Designing a minibinder against a BadM/Rrf2 family transcriptional regulator

The target is a BadM/Rrf2 family transcriptional regulator from Mycolicibacterium, with the sequence: MTLSYGNGHAERSAALFNNRHLVAVVGAIAQIRNNDEFTTRRIAVATSLPDSLVRPVIQRLFTAGILEEVHRSPGPRGATYFRTAEKTGWAELKALCRTVSKGDV

The starting minibinder, which serves as the first reference, has the sequence: MSAKEIASLPIEELAKIAESMSVEEKEKIARELMPSGKGLVEASINNKEFRKNFKKLVKYAPELFKGSKNAKYLLTVAVKFEKQ

Folding the sequences together gives this model.
Amino acid sequence: MTLSYGNGHAERSAALFNNRHLVAVVGAIAQIRNNDEFTTRRIAVATSLPDSLVRPVIQRLFTAGILEEVHRSPGPRGATYFRTAEKTGWAELKALCRTVSKGDV
Amino acid sequence: MSAKEIASLPIEELAKIAESMSVEEKEKIARELMPSGKGLVEASINNKEFRKNFKKLVKYAPELFKGSKNAKYLLTVAVKFEKQ
Repeated sequence: MTLSYGNGHAERSAALFNNRHLVAVVGAIAQIRNNDEFTTRRIAVATSLPDSLVRPVIQRLFTAGILEEVHRSPGPRGATYFRTAEKTGWAELKALCRTVSKGDV
Repeated sequence: MSAKEIASLPIEELAKIAESMSVEEKEKIARELMPSGKGLVEASINNKEFRKNFKKLVKYAPELFKGSKNAKYLLTVAVKFEKQ
């Protein structure tokens, strides 16, 4: 029972990060092994969120230095692949989001 | 004392007040500062690992908190309770 008040994760995520979905996205990334790359689409599927809601979070994580770009598929519809960057606070963010995700308060 | 008044206090006064607060008083302040964000103020006061990780992230990855007014208040609380 990770959500004791329905959308508590989203409300706490909004309160702390000014984005209702940042905690959920971090949680989905945390389920991927650290050396594996991923796309926005993969995270959108894992969170059951539209790509349009996930993309701003991925971009913020990239701008913050939590994620790095690995490569980009060729072509006009090519996907950008990301992974967690070493030495940048990923472990701290993951731990912080686990605390936020607990719904027992 | 109101949440706004607490946020305005000098560091030394907040540390002194934090030492005298009961669990119930801390929870009341948490509800007043951020009614929709249950537990974040309580964690900033009482959870050492939360304070440690939060403070590191503000320093190393400030873009994570862009536009979050509540993060500013939570950081003030976390700094004040750092030495408990």

All structures and outcomes described here are computed predictions, and none has been measured in an experiment.

The first step mutates binder Gly67 to Thr, in a loop whose backbone hydrogen bonds to target Asn18. The predicted verdict is essentially unchanged binding, and the reference stands. Threonine keeps the bond, as expected of a backbone interaction, although binder Leu64 loses touch with target Ile66.

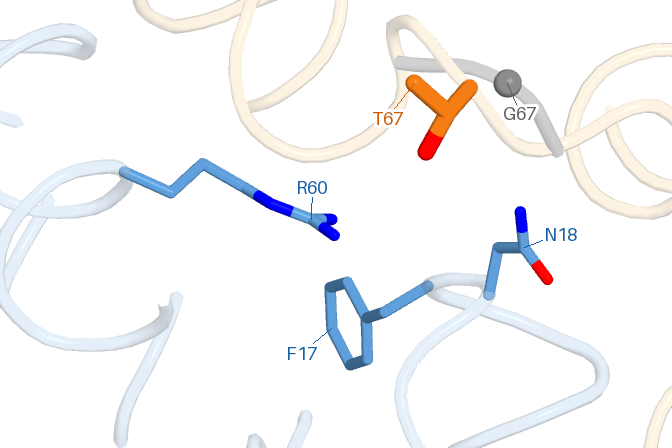
Gly67 to Thr, with the old residue in gray, the new one in orange and target Phe17, Asn18 and Arg60 in blue. These views use one predicted model apiece and draw its polar contacts as dashes; some don't hold up in repeat predictions, and the text doesn't count them.

Binder Leu40 to Tyr alters a helix 4 residue that lies against target Arg12, Ala15 and Leu16. Following this mutation, the modelled complex binds about as well as before, and leucine stays. Tyrosine retains Arg12 and Ala15 but gives up Leu16, which binder Phe50 now reaches, perhaps compensating.

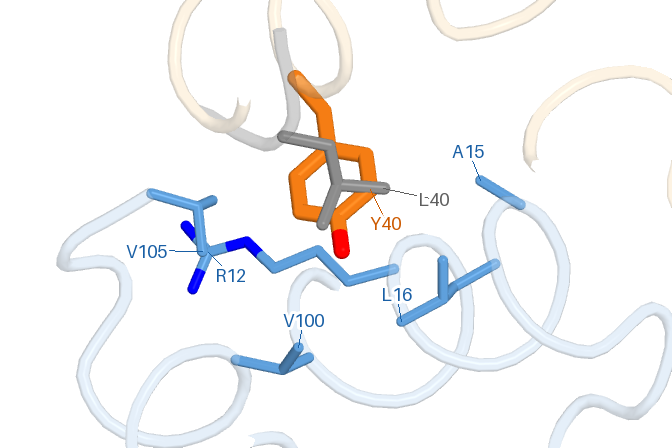
Leu40 to Tyr beside target Arg12, Ala15 and Leu16.

Binder Leu64 to Tyr changes a loop residue nestled among target Phe17, Ala64, Ile66 and Leu93, with a backbone hydrogen bond to Arg60. In silico, this should lower affinity greatly, and it is discarded. Tyrosine keeps the bond but trades target Phe17 for Leu61, while binder Leu57 and Glu63 shed contacts. The larger, polar-tipped ring probably fits this hydrophobic pocket poorly.

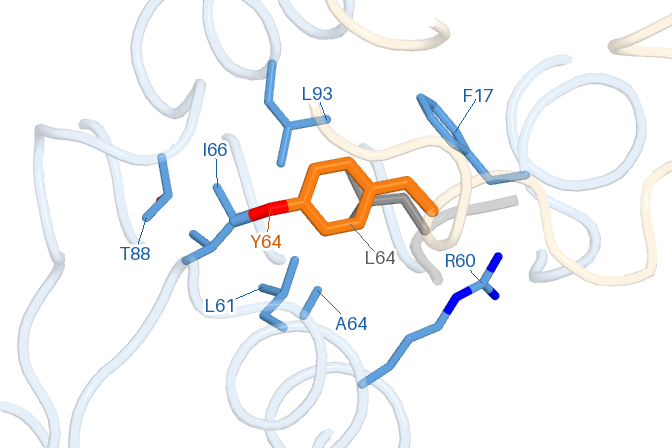
Leu64 to Tyr among target Phe17, Arg60, Leu61, Ala64, Ile66 and Leu93.

The next step takes binder Ala43 to Met, at a helix 4 position with no lasting target contact. The model points to improved binding, and this variant becomes the reference. Methionine reaches target Thr99, Val100 and Gly103, so its long, flexible side chain plausibly buries surface that alanine is too short to cover.

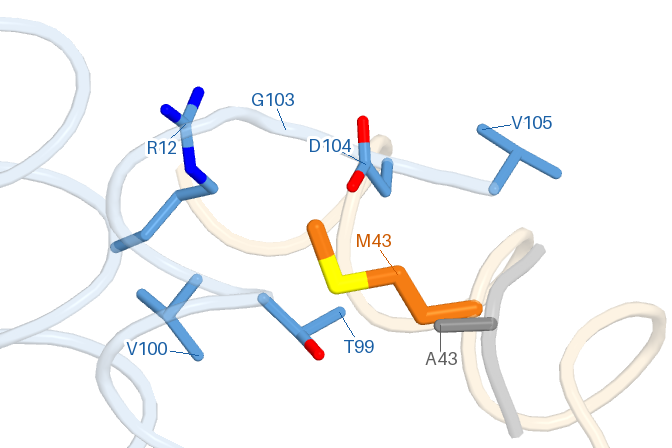
Ala43 to Met with target Thr99, Val100, Gly103 and nearby residues.

Binder Asn53 to Lys replaces a helix 5 residue resting on target Glu92 and Leu96. For this variant, the predicted strength of binding shrinks, so asparagine is kept. Lysine leaves both partners for target Ala95, and binder Phe50 loses target Thr99. These losses seem to outweigh a hydrogen bond regained between binder Asn70 and the backbone of target Ala15.

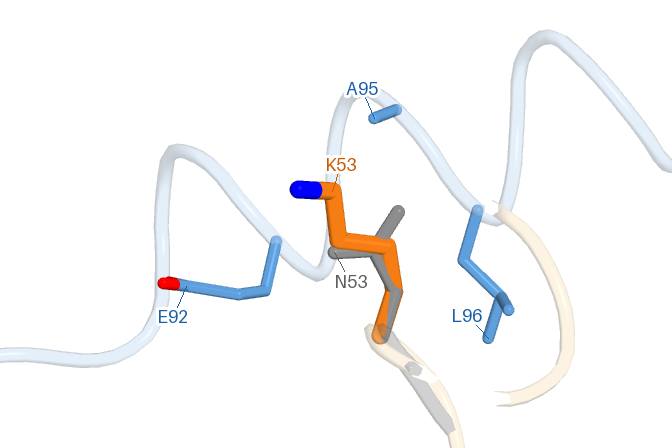
Asn53 to Lys near target Glu92, Ala95 and Leu96.

Binder Lys26 to Leu falls in helix 3, at a site that does not consistently engage the target. The computed verdict is improved binding, and the mutation joins Met43 in the reference. Leucine makes no stable contact either, but binder Met34 and Ser36 now meet target Ala15 and Glu11, respectively. The benefit may be indirect, through the positioning of their loop.

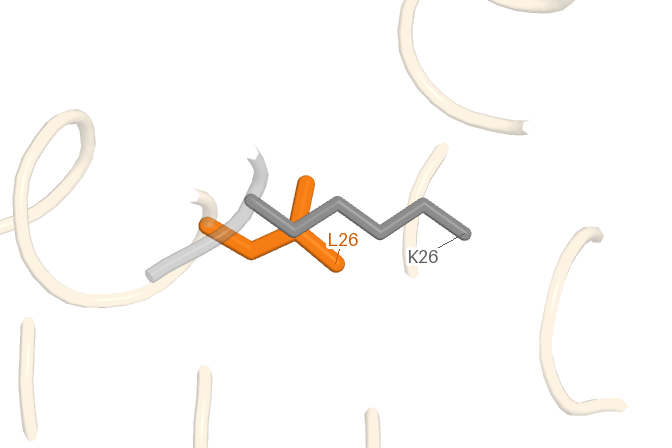
Lys26 to Leu, with the old binder superimposed on the new pose and no target residue near enough to draw.

Binder Phe81 to Tyr adds a hydroxyl to a helix 6 residue that also lacks a regular target partner. Following this mutation, the complex shows impaired binding in the prediction, and phenylalanine remains. Tyrosine gains no partner, and the contacts do not explain the loss.

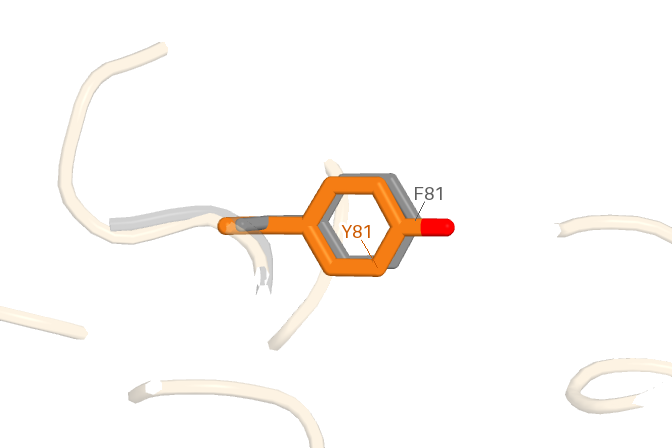
Phe81 to Tyr, with no target residue within drawing range.

Binder Leu64 to Arg returns to the pocket lined by target Phe17, Ala64, Ile66 and Leu93. In silico, affinity should fall sharply, and the mutation is dropped. Arginine keeps only Phe17 and the backbone bond to Arg60, while binder Glu63 parts from target Thr63 and Ala64. Taken with the tyrosine result, this suggests that the pocket needs a compact, nonpolar occupant.

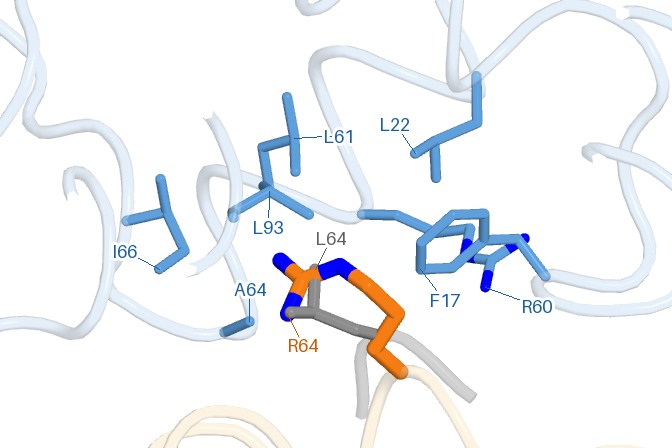
Leu64 to Arg among target Phe17, Arg60, Ala64, Ile66 and Leu93.

Binder Phe50 to Ala removes a helix 5 ring that covers target Leu96 and Thr99. The model reports severely impaired binding, so the ring is retained. Alanine only grazes those residues. Binder Met43 and Phe54 pick up contact with Leu96, but apparently cannot replace the broad aromatic surface.

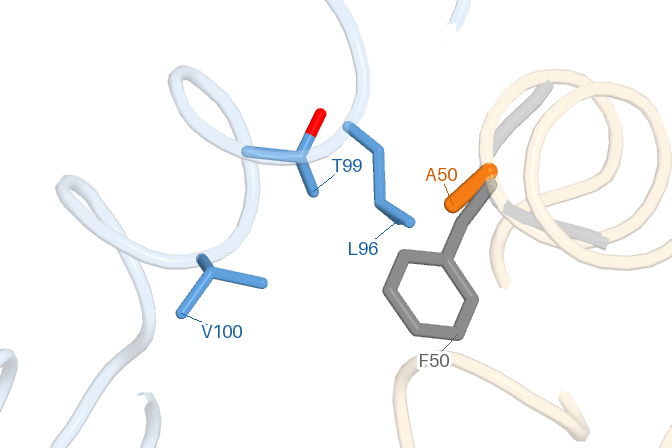
Phe50 to Ala facing target Leu96, Thr99 and Val100.

Binder Leu74 to Asn affects a helix 6 residue that just brushes target Leu16. For this variant, computed binding strength drops steeply, and the reference is unchanged. Asparagine has no persistent target contact. Losing so faint a touch hardly explains the effect; leucine may instead support the binder's own hydrophobic packing, which a polar amide would disturb.

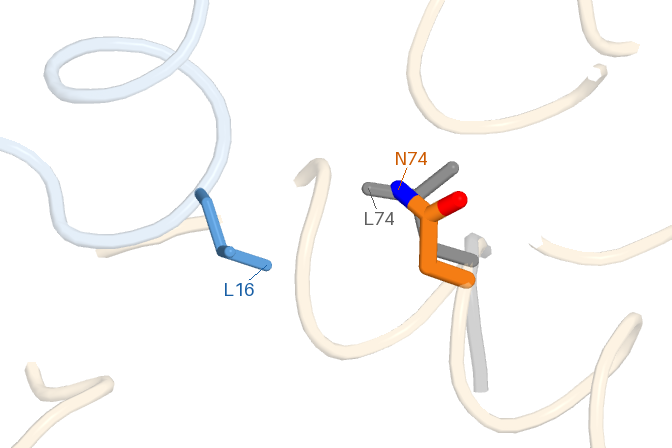
Leu74 to Asn near target Leu16.

Binder Met34 to Ile changes a loop residue that leans on target Ala15. The predicted verdict is reduced binding, and methionine stays. Isoleucine scarcely reaches Ala15, probably because its branched side chain is shorter and less adaptable.

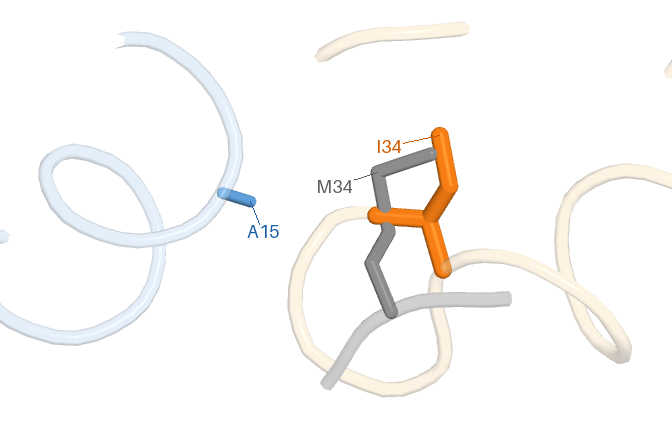
Met34 to Ile beside target Ala15.

Binder Phe54 to Met replaces a helix 5 ring in contact with target Leu16. Following this mutation, the modelled complex shows much the same binding, and the change is not adopted. Methionine holds Leu16 and adds target Leu96, while binder Ser36 and Phe50 lose target Glu11 and Thr99, respectively. Gains and losses may roughly cancel.

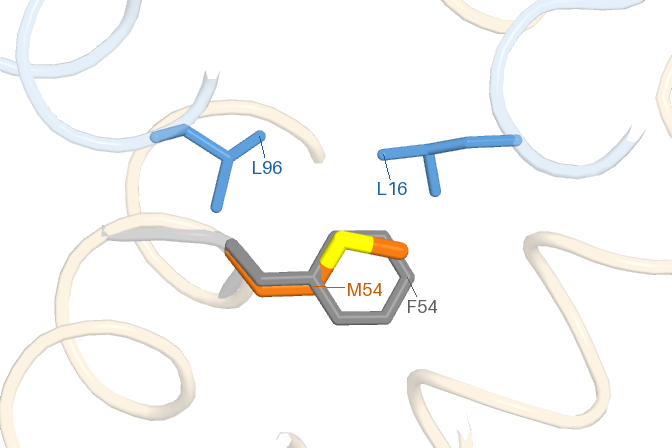
Phe54 to Met with target Leu16 and Leu96.

Binder Gly37 to Ala adds a methyl group at a loop position without a settled target contact. In silico, this should raise affinity, and it enters the reference alongside Leu26 and Met43. Alanine sits against target Arg12. That added packing is a likely reason, and replacing a flexible glycine may also steady the loop.

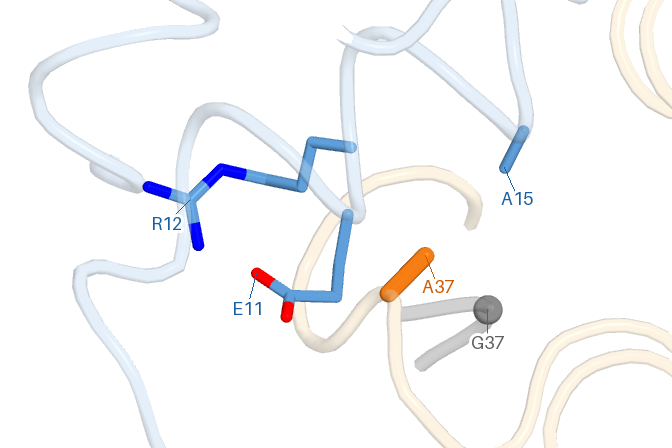
Gly37 to Ala near target Glu11, Arg12 and Ala15, with the old binder superimposed on the new pose.

Binder Lys66 to Glu reverses the charge of a loop residue that only skims target Phe17, Asn18 and Arg60. The model indicates impaired binding, so lysine is kept. Glutamate is just as marginal, but binder Met34 and Ala37 lose target Ala15 and Arg12, while binder Leu40 gains target Leu16. These distant shifts may matter, since the local contacts offer no explanation.

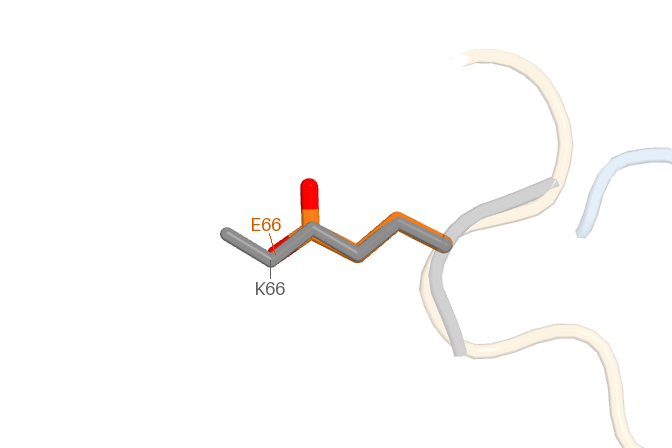
Lys66 to Glu, with no target residue close enough to appear.

Binder Phe65 to Tyr modifies a loop ring set against target Leu16 and Phe17. For this variant, the expected strength of binding persists, and the reference stands. Tyrosine keeps both partners, suggesting room for its hydroxyl. Binder Met34 and Ala37 lose their contacts, perhaps offset by new ones from Ser36 and Leu40.

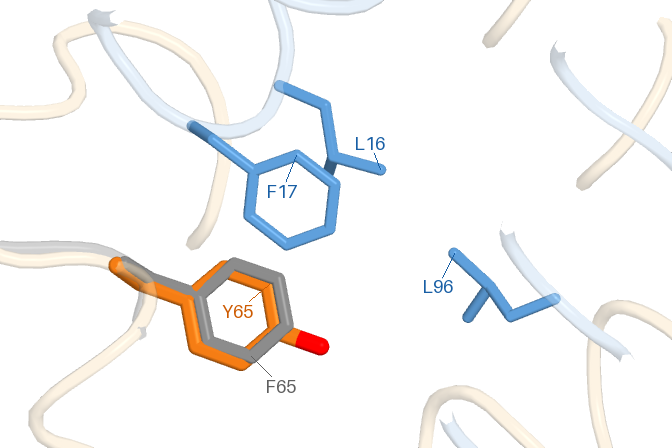
Phe65 to Tyr beside target Leu16, Phe17 and Leu96.

Binder Lys56 to Phe replaces a helix 5 residue lying along target Glu92. The computed verdict is reduced binding, and the mutation is set aside. Phenylalanine still touches Glu92, while binder Ala37 loses target Arg12 and binder Leu40 gains target Leu16. Removing a positive charge beside an acidic residue is a plausible cause.

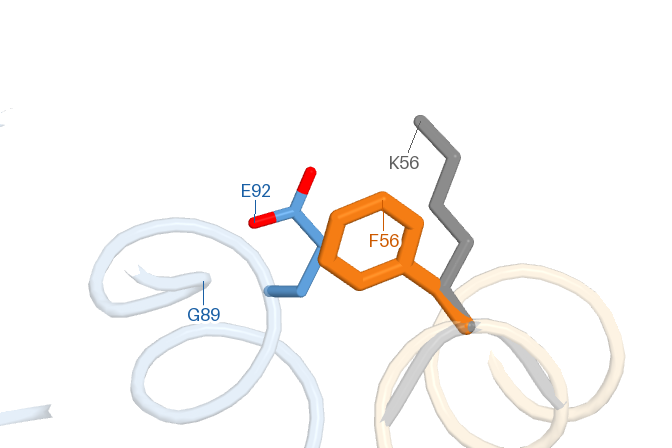
Lys56 to Phe near target Gly89 and Glu92.

The best design overall carries Lys26 to Leu, Gly37 to Ala and Ala43 to Met. It is predicted to bind far better than the start, with a confidently modelled interface, and its sequence is: MSAKEIASLPIEELAKIAESMSVEELEKIARELMPSAKGLVEMSINNKEFRKNFKKLVKYAPELFKGSKNAKYLLTVAVKFEKQ

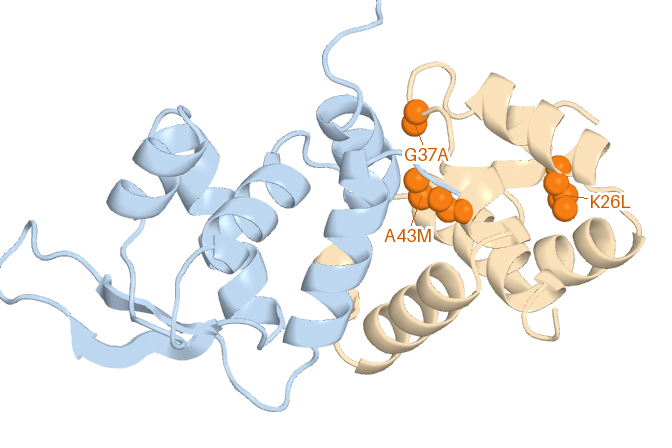
The whole final complex, with the target pale blue, the binder pale orange and side chains that differ from the start as orange spheres.

The predictions favor a binder that covers the target's hydrophobic surface around Leu16, Phe17, Leu93 and Leu96. On the binder, this calls for a compact aliphatic leucine at position 64 and a large nonpolar side chain such as phenylalanine at 50, with Leu57 alongside and Leu74 probably supporting the fold. Binder Leu64, Gly67, Ser68 and Asn70 add hydrogen bonds involving backbone atoms. At the edges, the models prefer methionine at binder positions 43 and 34, reaching target Thr99 and Val100 on one side and Ala15 on the other, and alanine at 37 against target Arg12. Binder Leu26 seems to help indirectly.

Binder positions 40, 54 and 65 tolerate the bulky alternatives tried, and 67 accepts threonine, all without predicted gain. The predictions disfavor tyrosine or arginine at 64, truncation at 50 and asparagine at 74 most strongly. They also argue for keeping binder Asn53 and Lys56 beside target Glu92, and against isoleucine at binder position 34, glutamate at 66 and tyrosine at 81.